Q: The target is a DUF5961 family protein, with this sequence: MSNQEQTYLVRRSGERAGRLVQAQSIEEAAVAWLEVADAEDGELSVIVRPCDGHDEHCLVIDLGTGETRQC

The starting antibody Fv is: VH: EVQLEESGGGLVTPGGSLRLSCAASGYTISKSYMSWVRQTPEKRLEWVAFIRWNGSSTSYPDTVKGRFTISRDDAKNTLYLQMSSLQSEDTAMYYCTRILKITLLYWGRGTTLTVSS VL: QAVVTQESALTTSPGETVTLTCRSSTGAITKLDYANWVQEKPDHLFTGLIGALFKRMAGVPVRFSGSLIGGKAALTITGAQTEDEAIYFCALIYSGIWVFGGGTKLTVL

The two are predicted to dock like this:
């Protein structure tokens, strides 16, 4: 299947500021936050929305394994 | 200065048991994901145990599952690896590591386990 | 079960750019495989160089960088130095486990 990236807005849960990321999926977009996160060890909760869509997705990232789950 | 120091390695006969310790200094492990990684005599690295920051779960590769138990004592700032039913293929240098944001960031100096008749 | 493959040895010279690669038997490596690069120097001195999402760890010289190239994870040393002579391991997370490559011995002559 073709490898298509799209633009997502990603922000940490509870924060207004976010960043635009290019990613192939909601999960990949969510983990892009790790590049700038000041989060302690544990878990990080982020909100991801495709820029051309309306639905927000809440994901929790395990900072030890990189696994994601819905909030 | 962050330091991890392993101890408890030694010579054990097959079928034996041994507990490794990893003392941390320069930071508190109570919020840290921790793991054990070993380097075999052939210089291959193998992950052998992982424990979540809150101790709620552990994981192991099939090669050691059921024989090795990782644990933590946050009051002593110490990580443990309890090993049983040891076999010759468990011979290795054992390192404790701190995982930060999915990165094997800090490594100890290692402690040697030799399993031999 | 994934097998992670690296060059066994590479030789370079001071000032040259060298790239070490890391390949997965299961297919192209992506950001979600969280490639790490670890350096081993004598005597059993292990240091994390490049973490997940190609983040260079604090204190690591800027000449070290991580990337994806052609479906492989890559460690590039731009302007290699004699002290860069070491063994370099890549590691991928796969199905909740860490899988290490066999390591690349880099010689700088």
């Amino acid at each position: 299947m073709s490898n298509q990236e799209q633009t997502y807005l990603v922000r940490r849960s509870g924060e207004r500021a976010g960043r635009l990321v290019q990613a192939q999926s909601i999960e990949e977009a969510a983990v892009a936050w790790l590049e700038v996160a000041d989060a302690e060890d544990g878990e990080l909760s982020v909100i991801v929305r495709p820029c051309d869509g309306h639905d927000e997705h809440c994901l929790v990232i395990d900072l030890g394994t990189g696994e994601t789950r819905q909030c | 200065e962050v330091q991890l120091e392993e101890s408890g390695g030694g010579l054990v006969t097959p079928g034996g048991s041994l507990r490794l310790s990893c003392a941390a200094s320069g930071y508190t492990i109570s919020k840290s994901y921790m793991s054990w990684v070993r380097q075999t005599p052939e210089k291959r690295l193998e992950w052998v145990a992982f424990i979540r920051w809150n101790g709620s779960s552990t994981s192991y590769p099939d090669t050691v599952k059921g024989r090795f138990t990782i644990s933590r004592d946050d009051a002593k700032n110490t990580l443990y690896l309890q090993m049983s039913s040891l076999q010759s293929e468990d011979t290795a240098m054992y390192y404790c590591t701190r995982i930060l944001k999915i990165t094997l960031l800090y490594w100890g100096r290692g402690t040697t386990l030799t399993v031999s008749s | 079960q994934a097998v992670v493959t690296q060059e066994s040895a590479l030789t370079t010279s001071p000032g040259e750019t060298v790239t070490l690669t890391c390949r997965s038997s299961t297919g192209a490596i992506t950001k979600l495989d969280y490639a790490n690069w670890v350096q081993e120097k004598p005597d059993h001195l292990f240091t994390g160089l490049i973490g997940a999402l190609f983040k260079r760890m604090a204190g690591v010289p800027v000449r070290f960088s991580g990337s994806l190239i052609g479906g492989k994870a890559a460690l590039t040393i731009t302007g290699a130095q004699t002290e860069d002579e070491a063994i370099y391991f890549c590691a991928l997370i796969y199905s909740g486990i860490w899988v290490f490559g066999g390591g690349t011995k880099l010689t700088v002559l």

A: All structures and outcomes here are computed predictions, with no experimental measurement behind them.

Q: Numbering sequentially along the heavy chain (HC), light chain (LC) and target, what happens with HC p.Arg52Ser and p.Ile99Ser?

A: Predicted affinity falls sharply. In the starting design, HC Arg52 in CDR-H2 forms salt bridges with target Glu43 and Asp62, and HC Ile99 in CDR-H3 rests against target Gly64. Serine offers neither the charge nor the bulk, but the mutant cannot be placed reliably, so the cause is uncertain. The starting design remains the template, the best design so far.

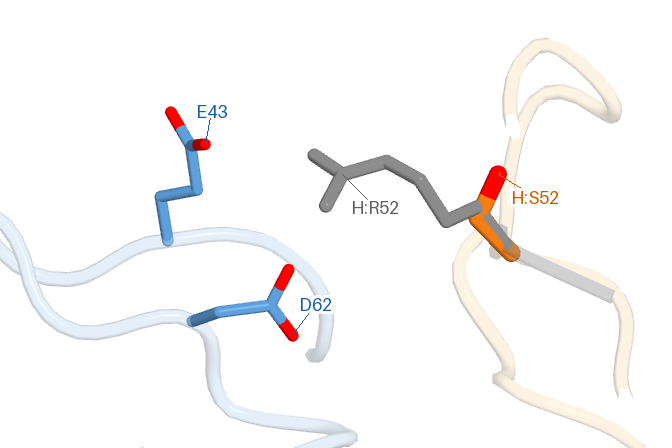
HC p.Arg52Ser is overlaid on the template's pose, with the old side chain gray, the new one orange, and target Glu43 and Asp62 blue. Throughout, dashed lines are the polar contacts of just the one model drawn; only those that persist from model to model count as bonds in the text.

Q: What about HC p.Leu100His with LC p.Leu53Thr?

A: The predicted effect is about neutral, so the template stays. HC His100 hydrogen-bonds to target Asp41, which the leucine only grazes. In CDR-L2, however, the smaller LC Thr53 gives up packing against target Val31, Leu34 and Glu35, and HC Lys101 loses a backbone hydrogen bond to target Leu63. Gains and losses may cancel.

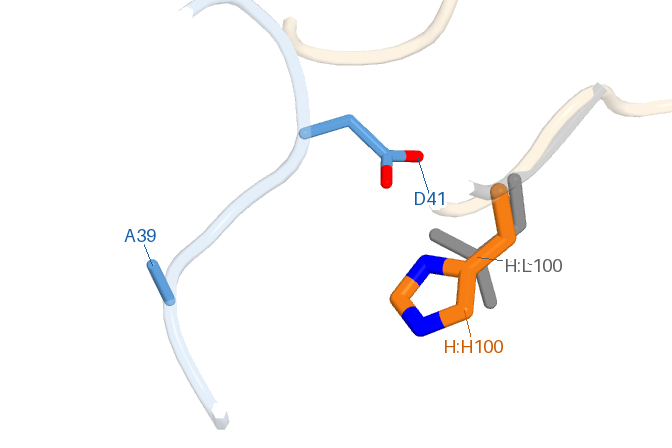
HC p.Leu100His is shown with target Ala39 and Asp41.

Q: And HC p.Arg52Lys with LC p.Gly96Leu?

A: Predicted affinity hardly moves, and neither replacement is kept. HC Lys52 retains the salt bridge to target Asp62 but not to Glu43. In CDR-L3, LC Leu96 meets target Thr65, whereas glycine only brushes target Glu67. Some HC packing against target Leu63 and Gly64 disappears.

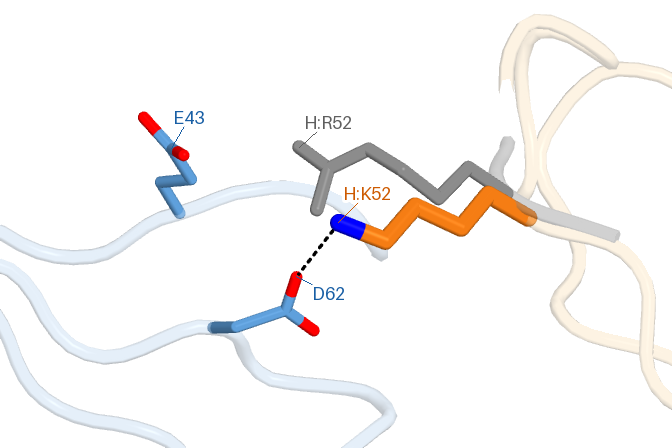
HC p.Arg52Lys appears beside target Glu43 and Asp62.

Q: How do LC p.Leu32Phe and p.Tyr34His, both in CDR-L1, fare?

A: The modelled interface deteriorates, and both are dropped. LC Phe32 keeps leucine's contacts with target Glu28 and Val31 but loses Glu27. LC Tyr34 lies against target Val31 and Gly66 and hydrogen-bonds to the Gly66 backbone, while the shorter histidine scarcely reaches them. Either replacement could be responsible.

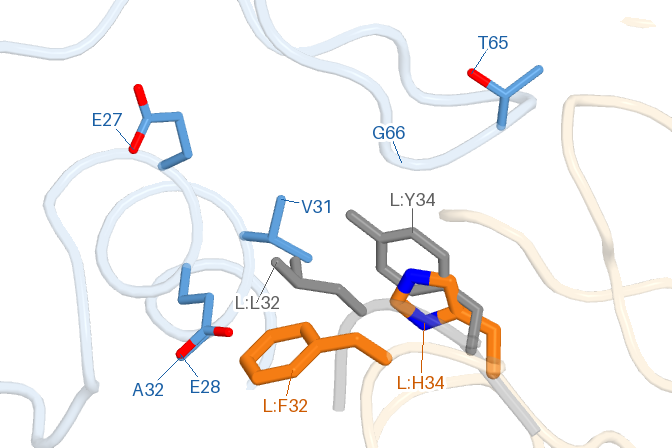
LC p.Leu32Phe and p.Tyr34His are shown with target Glu27, Glu28, Val31 and Gly66.

Q: What do HC p.Lys101Leu and p.Thr103Ser do in CDR-H3?

A: Predicted affinity rises, and this mutant becomes the template. HC Lys101 hydrogen-bonds to the backbones of target Ala37 and Leu63; leucine exchanges those bonds for packing against Leu63. A nonpolar side chain plausibly suits that hydrophobic neighbour. HC residue 103 has no stable contact before or after, though an indirect contribution is possible.

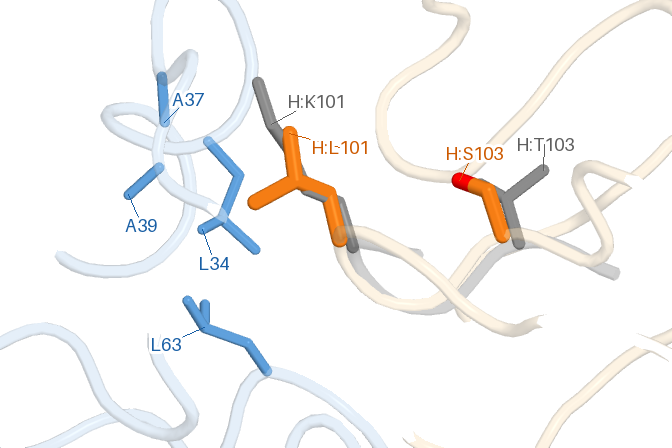
HC p.Lys101Leu and p.Thr103Ser appear with target Leu34, Ala37, Ala39 and Leu63.

Q: On that template, what follows from HC p.Tyr27His and p.Phe50Ser?

A: There is little change in predicted affinity, so neither is adopted. HC residue 27 in CDR-H1 makes no lasting contact either way. HC Ser50 in CDR-H2 loses the ring's packing against target Gly64 and Thr65, but HC Tyr33 and LC Ile93 pick up Thr65, which may compensate.

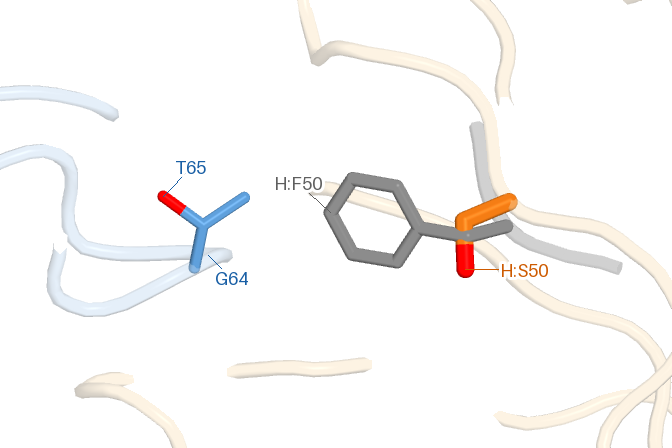
HC p.Phe50Ser is drawn with target Gly64 and Thr65.

Q: What about HC p.Tyr27Lys with p.Tyr33Asp?

A: The predicted effect is strongly negative, and the template stands. HC Tyr33 in CDR-H1 spans target Gly42, Asp62, Leu63 and Gly64, hydrogen-bonding to Asp62 and the Gly42 backbone. Aspartate keeps only the Gly64 packing and sits near the like-charged Asp62. HC Ile99 also loses target Gly64, while HC residue 27 stays unengaged. These changes may add up in this mutant, but neither replacement is isolated.

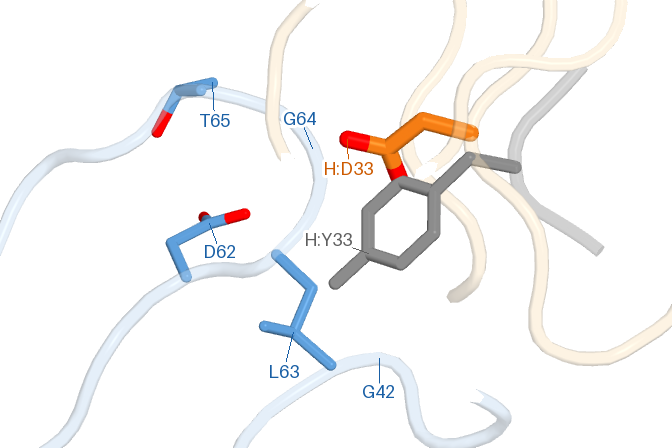
HC p.Tyr33Asp is shown with target Gly42, Asp62, Leu63 and Gly64.

Q: And HC p.Phe50Gln with p.Arg52Glu?

A: Predicted affinity stays roughly level, leaving the template unchanged. HC Gln50 only skims target Gly64 and Thr65, where phenylalanine packs. HC Glu52 forfeits the salt bridges to target Glu43 and Asp62 and brings a negative charge near Asp62. HC Leu101 gains target Ala39, but the contacts do not really explain this tolerance.

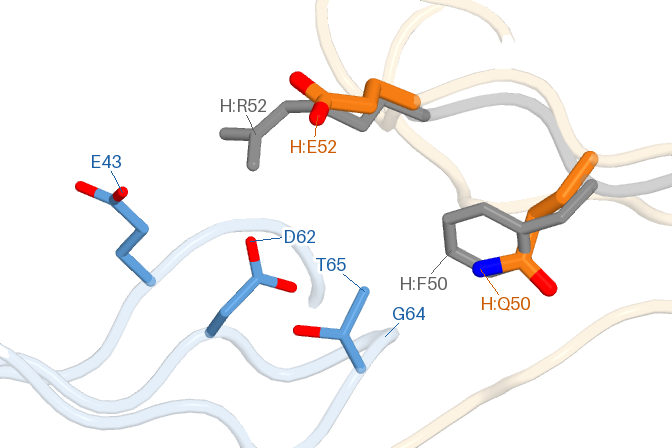
HC p.Phe50Gln and p.Arg52Glu appear with target Glu43, Asp62, Gly64 and Thr65.

Q: What comes of HC p.Tyr27Trp and p.Tyr33Met with LC p.Leu32Phe?

A: The modelled interface deteriorates badly, so none is kept. HC Met33 holds only target Gly64, without tyrosine's hydrogen bonds, and HC residue 27 still has no stable partner. LC Phe32 again loses target Glu27, and neighbouring LC Lys31 loses target Glu28. The ring may fit that helix less well than leucine, although the HC losses could also matter.

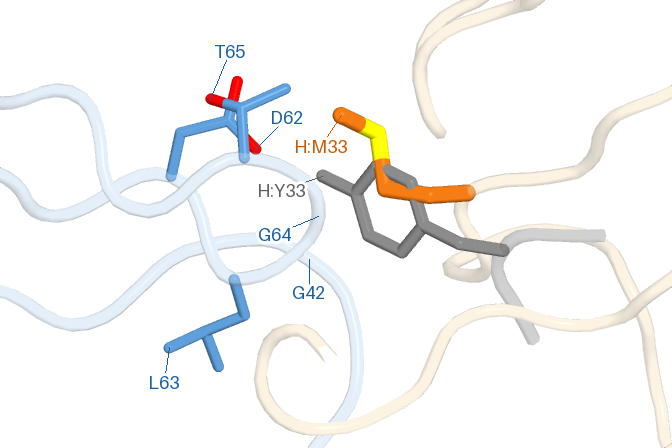
HC p.Tyr33Met is drawn beside target Gly42, Asp62, Leu63 and Gly64.

Q: How about HC p.Ile99Met with LC p.Leu53Phe and p.Ile93Gly?

A: Predicted affinity falls steeply, and the template is retained. LC Phe53 adds target Val31 to leucine's contacts, while LC Gly93 in CDR-L3 loses only marginal ones. HC Met99 barely reaches target Gly64, where isoleucine packs, and HC Tyr33, Leu101 and Ile102 all lose packing against target Leu63. Loosening around that loop probably outweighs the gains.

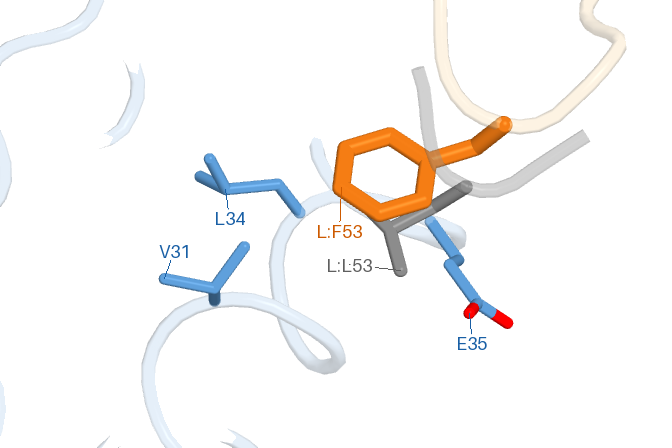
LC p.Leu53Phe is shown with target Val31, Leu34 and Glu35.

Q: What happens with HC p.Tyr33Thr and LC p.Tyr34Arg?

A: This pair has a large negative predicted effect and is set aside. HC Thr33 retains only target Gly64 from tyrosine's broad footprint. LC Arg34 still hydrogen-bonds to the target Gly66 backbone but loses the ring's contact with target Val31. Reduced aromatic packing is a possible cause, with the share of each site unresolved.

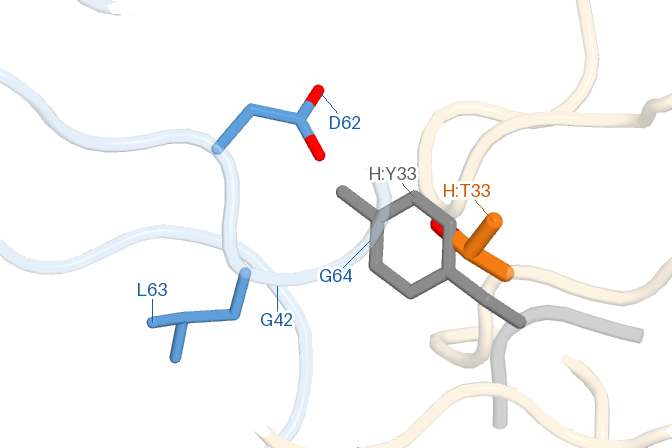
HC p.Tyr33Thr appears with target Gly42, Asp62, Leu63 and Gly64.

Q: And HC p.Ile99Thr with p.Ile102Ser?

A: Predicted affinity falls far below that of the template, which stays. There, HC Ile99 contacts target Gly64, and HC Ile102 lies against target Leu63 and Gly66, with a backbone hydrogen bond to Leu63. Smaller polar side chains presumably cover this loop poorly, but the mutant has no dependable pose to confirm that.

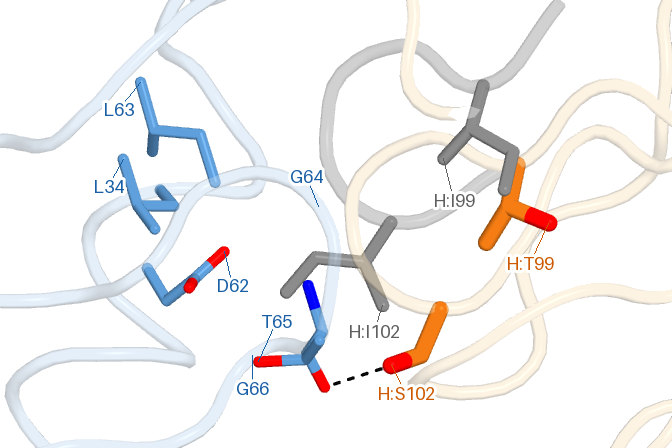
HC p.Ile99Thr and p.Ile102Ser are shown with target Leu34, Leu63, Gly64 and Gly66.

Q: What about HC p.Lys31Glu and p.Arg98Val with LC p.Lys31Glu?

A: The predicted effect is negative, so none carries forward. HC Lys31 and Arg98 have no stable contacts in this template, nor does the new valine. HC Glu31 lands near target Asp41, and LC Glu31 trades lysine's packing against target Glu28 for proximity to target Glu35. Charge repulsion is a reasonable inference, though HC Ile99 also loses target Gly64.

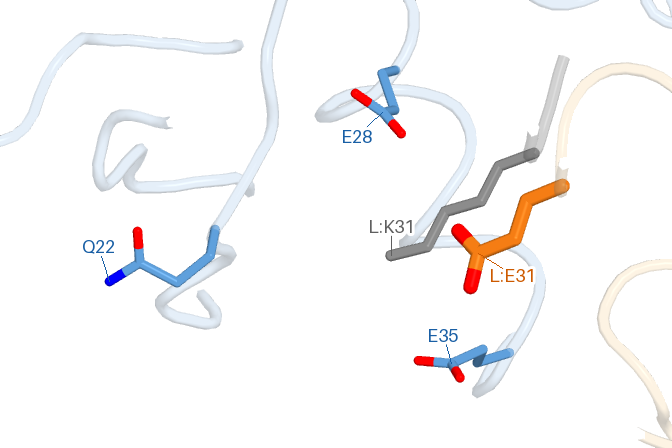
LC p.Lys31Glu is drawn with target Gln22, Glu28 and Glu35.

Q: How does HC p.Ile99His fare with LC p.Leu32Asp and p.Leu53Lys?

A: The modelled interface deteriorates severely, and the template holds. All three original side chains provide nonpolar packing: HC Ile99 against target Gly64, LC Leu32 against target Glu27, Glu28 and Val31, and LC Leu53 against target Leu34 and Glu35. Aspartate might be repelled by those glutamates, but the mutant's placement is too uncertain to assign contacts.

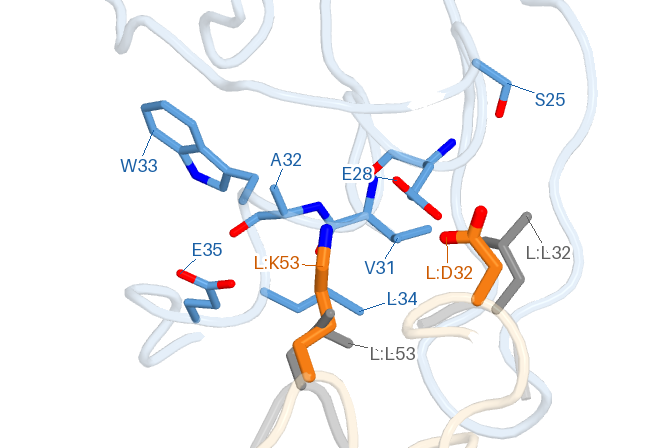
LC p.Leu32Asp and p.Leu53Lys are overlaid on the template's pose beside target Glu28, Val31, Leu34 and Glu35.

Q: What do HC p.Arg52Tyr and LC p.Tyr34Ser do?

A: Predicted affinity falls heavily, and both are discarded. HC Tyr52 loses the salt bridges to target Glu43 and Asp62, and the short LC Ser34 loses target Val31 and Gly66. Since an earlier mutant sheds those salt bridges at little cost, the missing LC tyrosine is the likelier cause.

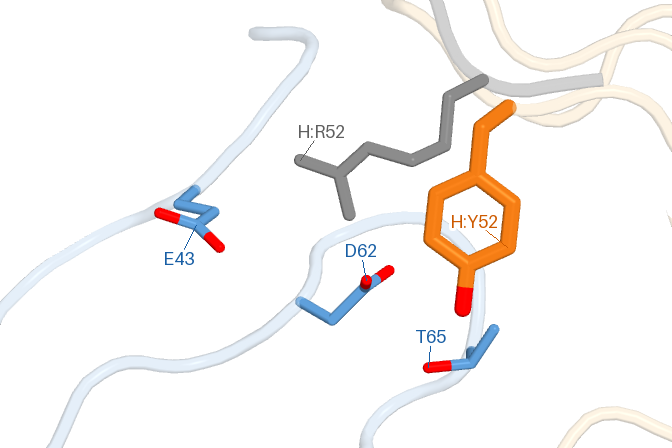
HC p.Arg52Tyr appears beside target Glu43, Asp62 and Thr65.

Q: And LC p.Lys31Arg with p.Phe54Ser?

A: The modelled interface improves, making this mutant the template. Where lysine simply leans on target Glu28, LC Arg31 adds a salt bridge to it, a hydrogen bond to the target Gln22 backbone and packing against target Ala32. LC Ser54 grazes target Glu35, whereas phenylalanine has no stable contact. LC Tyr34 and Ala52 also gain target Leu34. Arginine's broad, positive guanidinium group seems well suited to this acidic helix, though serine may contribute.

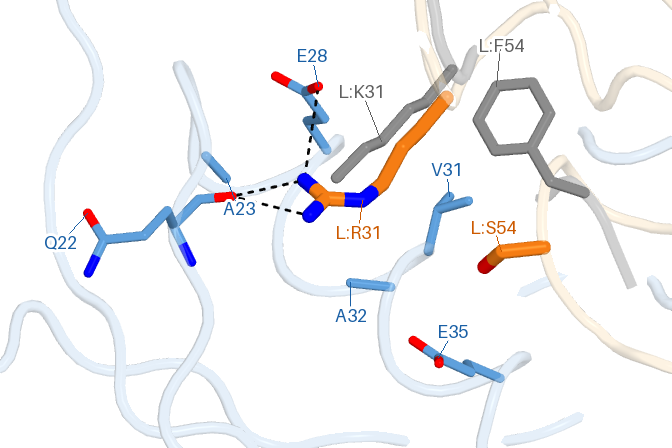
LC p.Lys31Arg and p.Phe54Ser are shown with target Gln22, Glu28, Ala32 and Glu35.

Q: What comes of HC p.Tyr33Asp, p.Leu104Lys and p.Leu105Gln?

A: The predicted effect is positive, and all three enter the template. HC Asp33 loses tyrosine's packing and hydrogen bond and again sits near target Asp62. HC residues 104 and 105 have no stable contacts before or after, yet HC Leu101 gains a backbone hydrogen bond to target Leu63 and packing against target Gly66. CDR-H3 may settle differently. The same aspartate appears in a much poorer mutant, so context seems to matter, and its own contacts do not explain the gain.

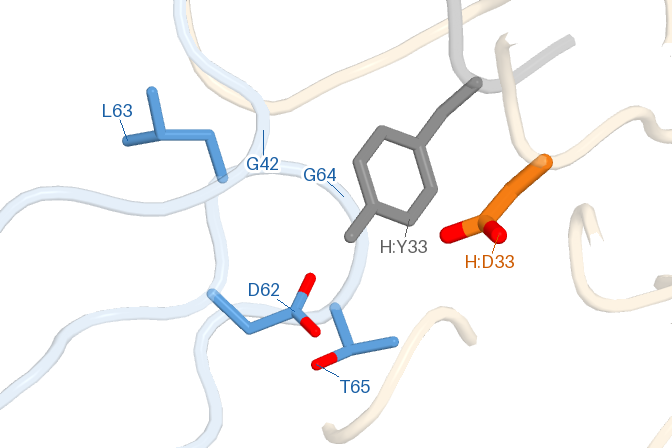
HC p.Tyr33Asp is drawn with target Gly42, Asp62, Leu63 and Gly64.

Q: Which design is best overall?

A: This last template, whose predicted affinity is far above that of the starting design. It carries HC p.Tyr33Asp, p.Lys101Leu, p.Thr103Ser, p.Leu104Lys and p.Leu105Gln, plus LC p.Lys31Arg and p.Phe54Ser.

Its modelled interface is high in confidence, and its sequence is: VH: EVQLEESGGGLVTPGGSLRLSCAASGYTISKSDMSWVRQTPEKRLEWVAFIRWNGSSTSYPDTVKGRFTISRDDAKNTLYLQMSSLQSEDTAMYYCTRILLISKQYWGRGTTLTVSS VL: QAVVTQESALTTSPGETVTLTCRSSTGAITRLDYANWVQEKPDHLFTGLIGALSKRMAGVPVRFSGSLIGGKAALTITGAQTEDEAIYFCALIYSGIWVFGGGTKLTVL

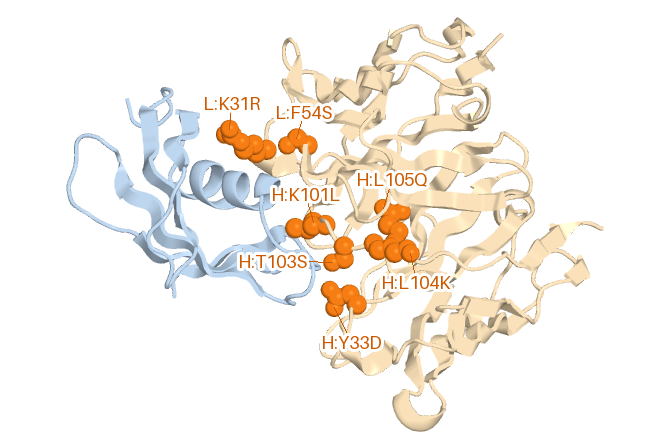
The whole final complex shows the target in pale blue, the binder in pale orange, and side chains that differ from the start as orange spheres.

Q: So what does this target want from a binder?

A: The predictions favor covering two patches, although the replacements come in groups, so individual roles are inferred. Along the target's acidic helix, they favor arginine at LC 31 for target Glu28 and Glu35, leucine at LC 32 against target Val31, and tyrosine at LC 34 linking the helix to the target Gly66 backbone.

At the target loop around Leu63, they favor nonpolar packing with backbone hydrogen bonds. HC Leu101 supplies both, LC Ser95 and Gly96 bond to the target Thr65 backbone, and HC Ile102 ends up against target Leu34 and Ala39. Isoleucine also looks preferable at HC 99: it has no stable contact in the final model, but predicted affinity falls sharply in every mutant replacing it.

HC 50 and 52 can tolerate some change, and HC 33 appears to depend on context. The predictions argue against acidic residues at LC 31 and 32, removing LC Tyr34, and small polar side chains at HC 99 and 102.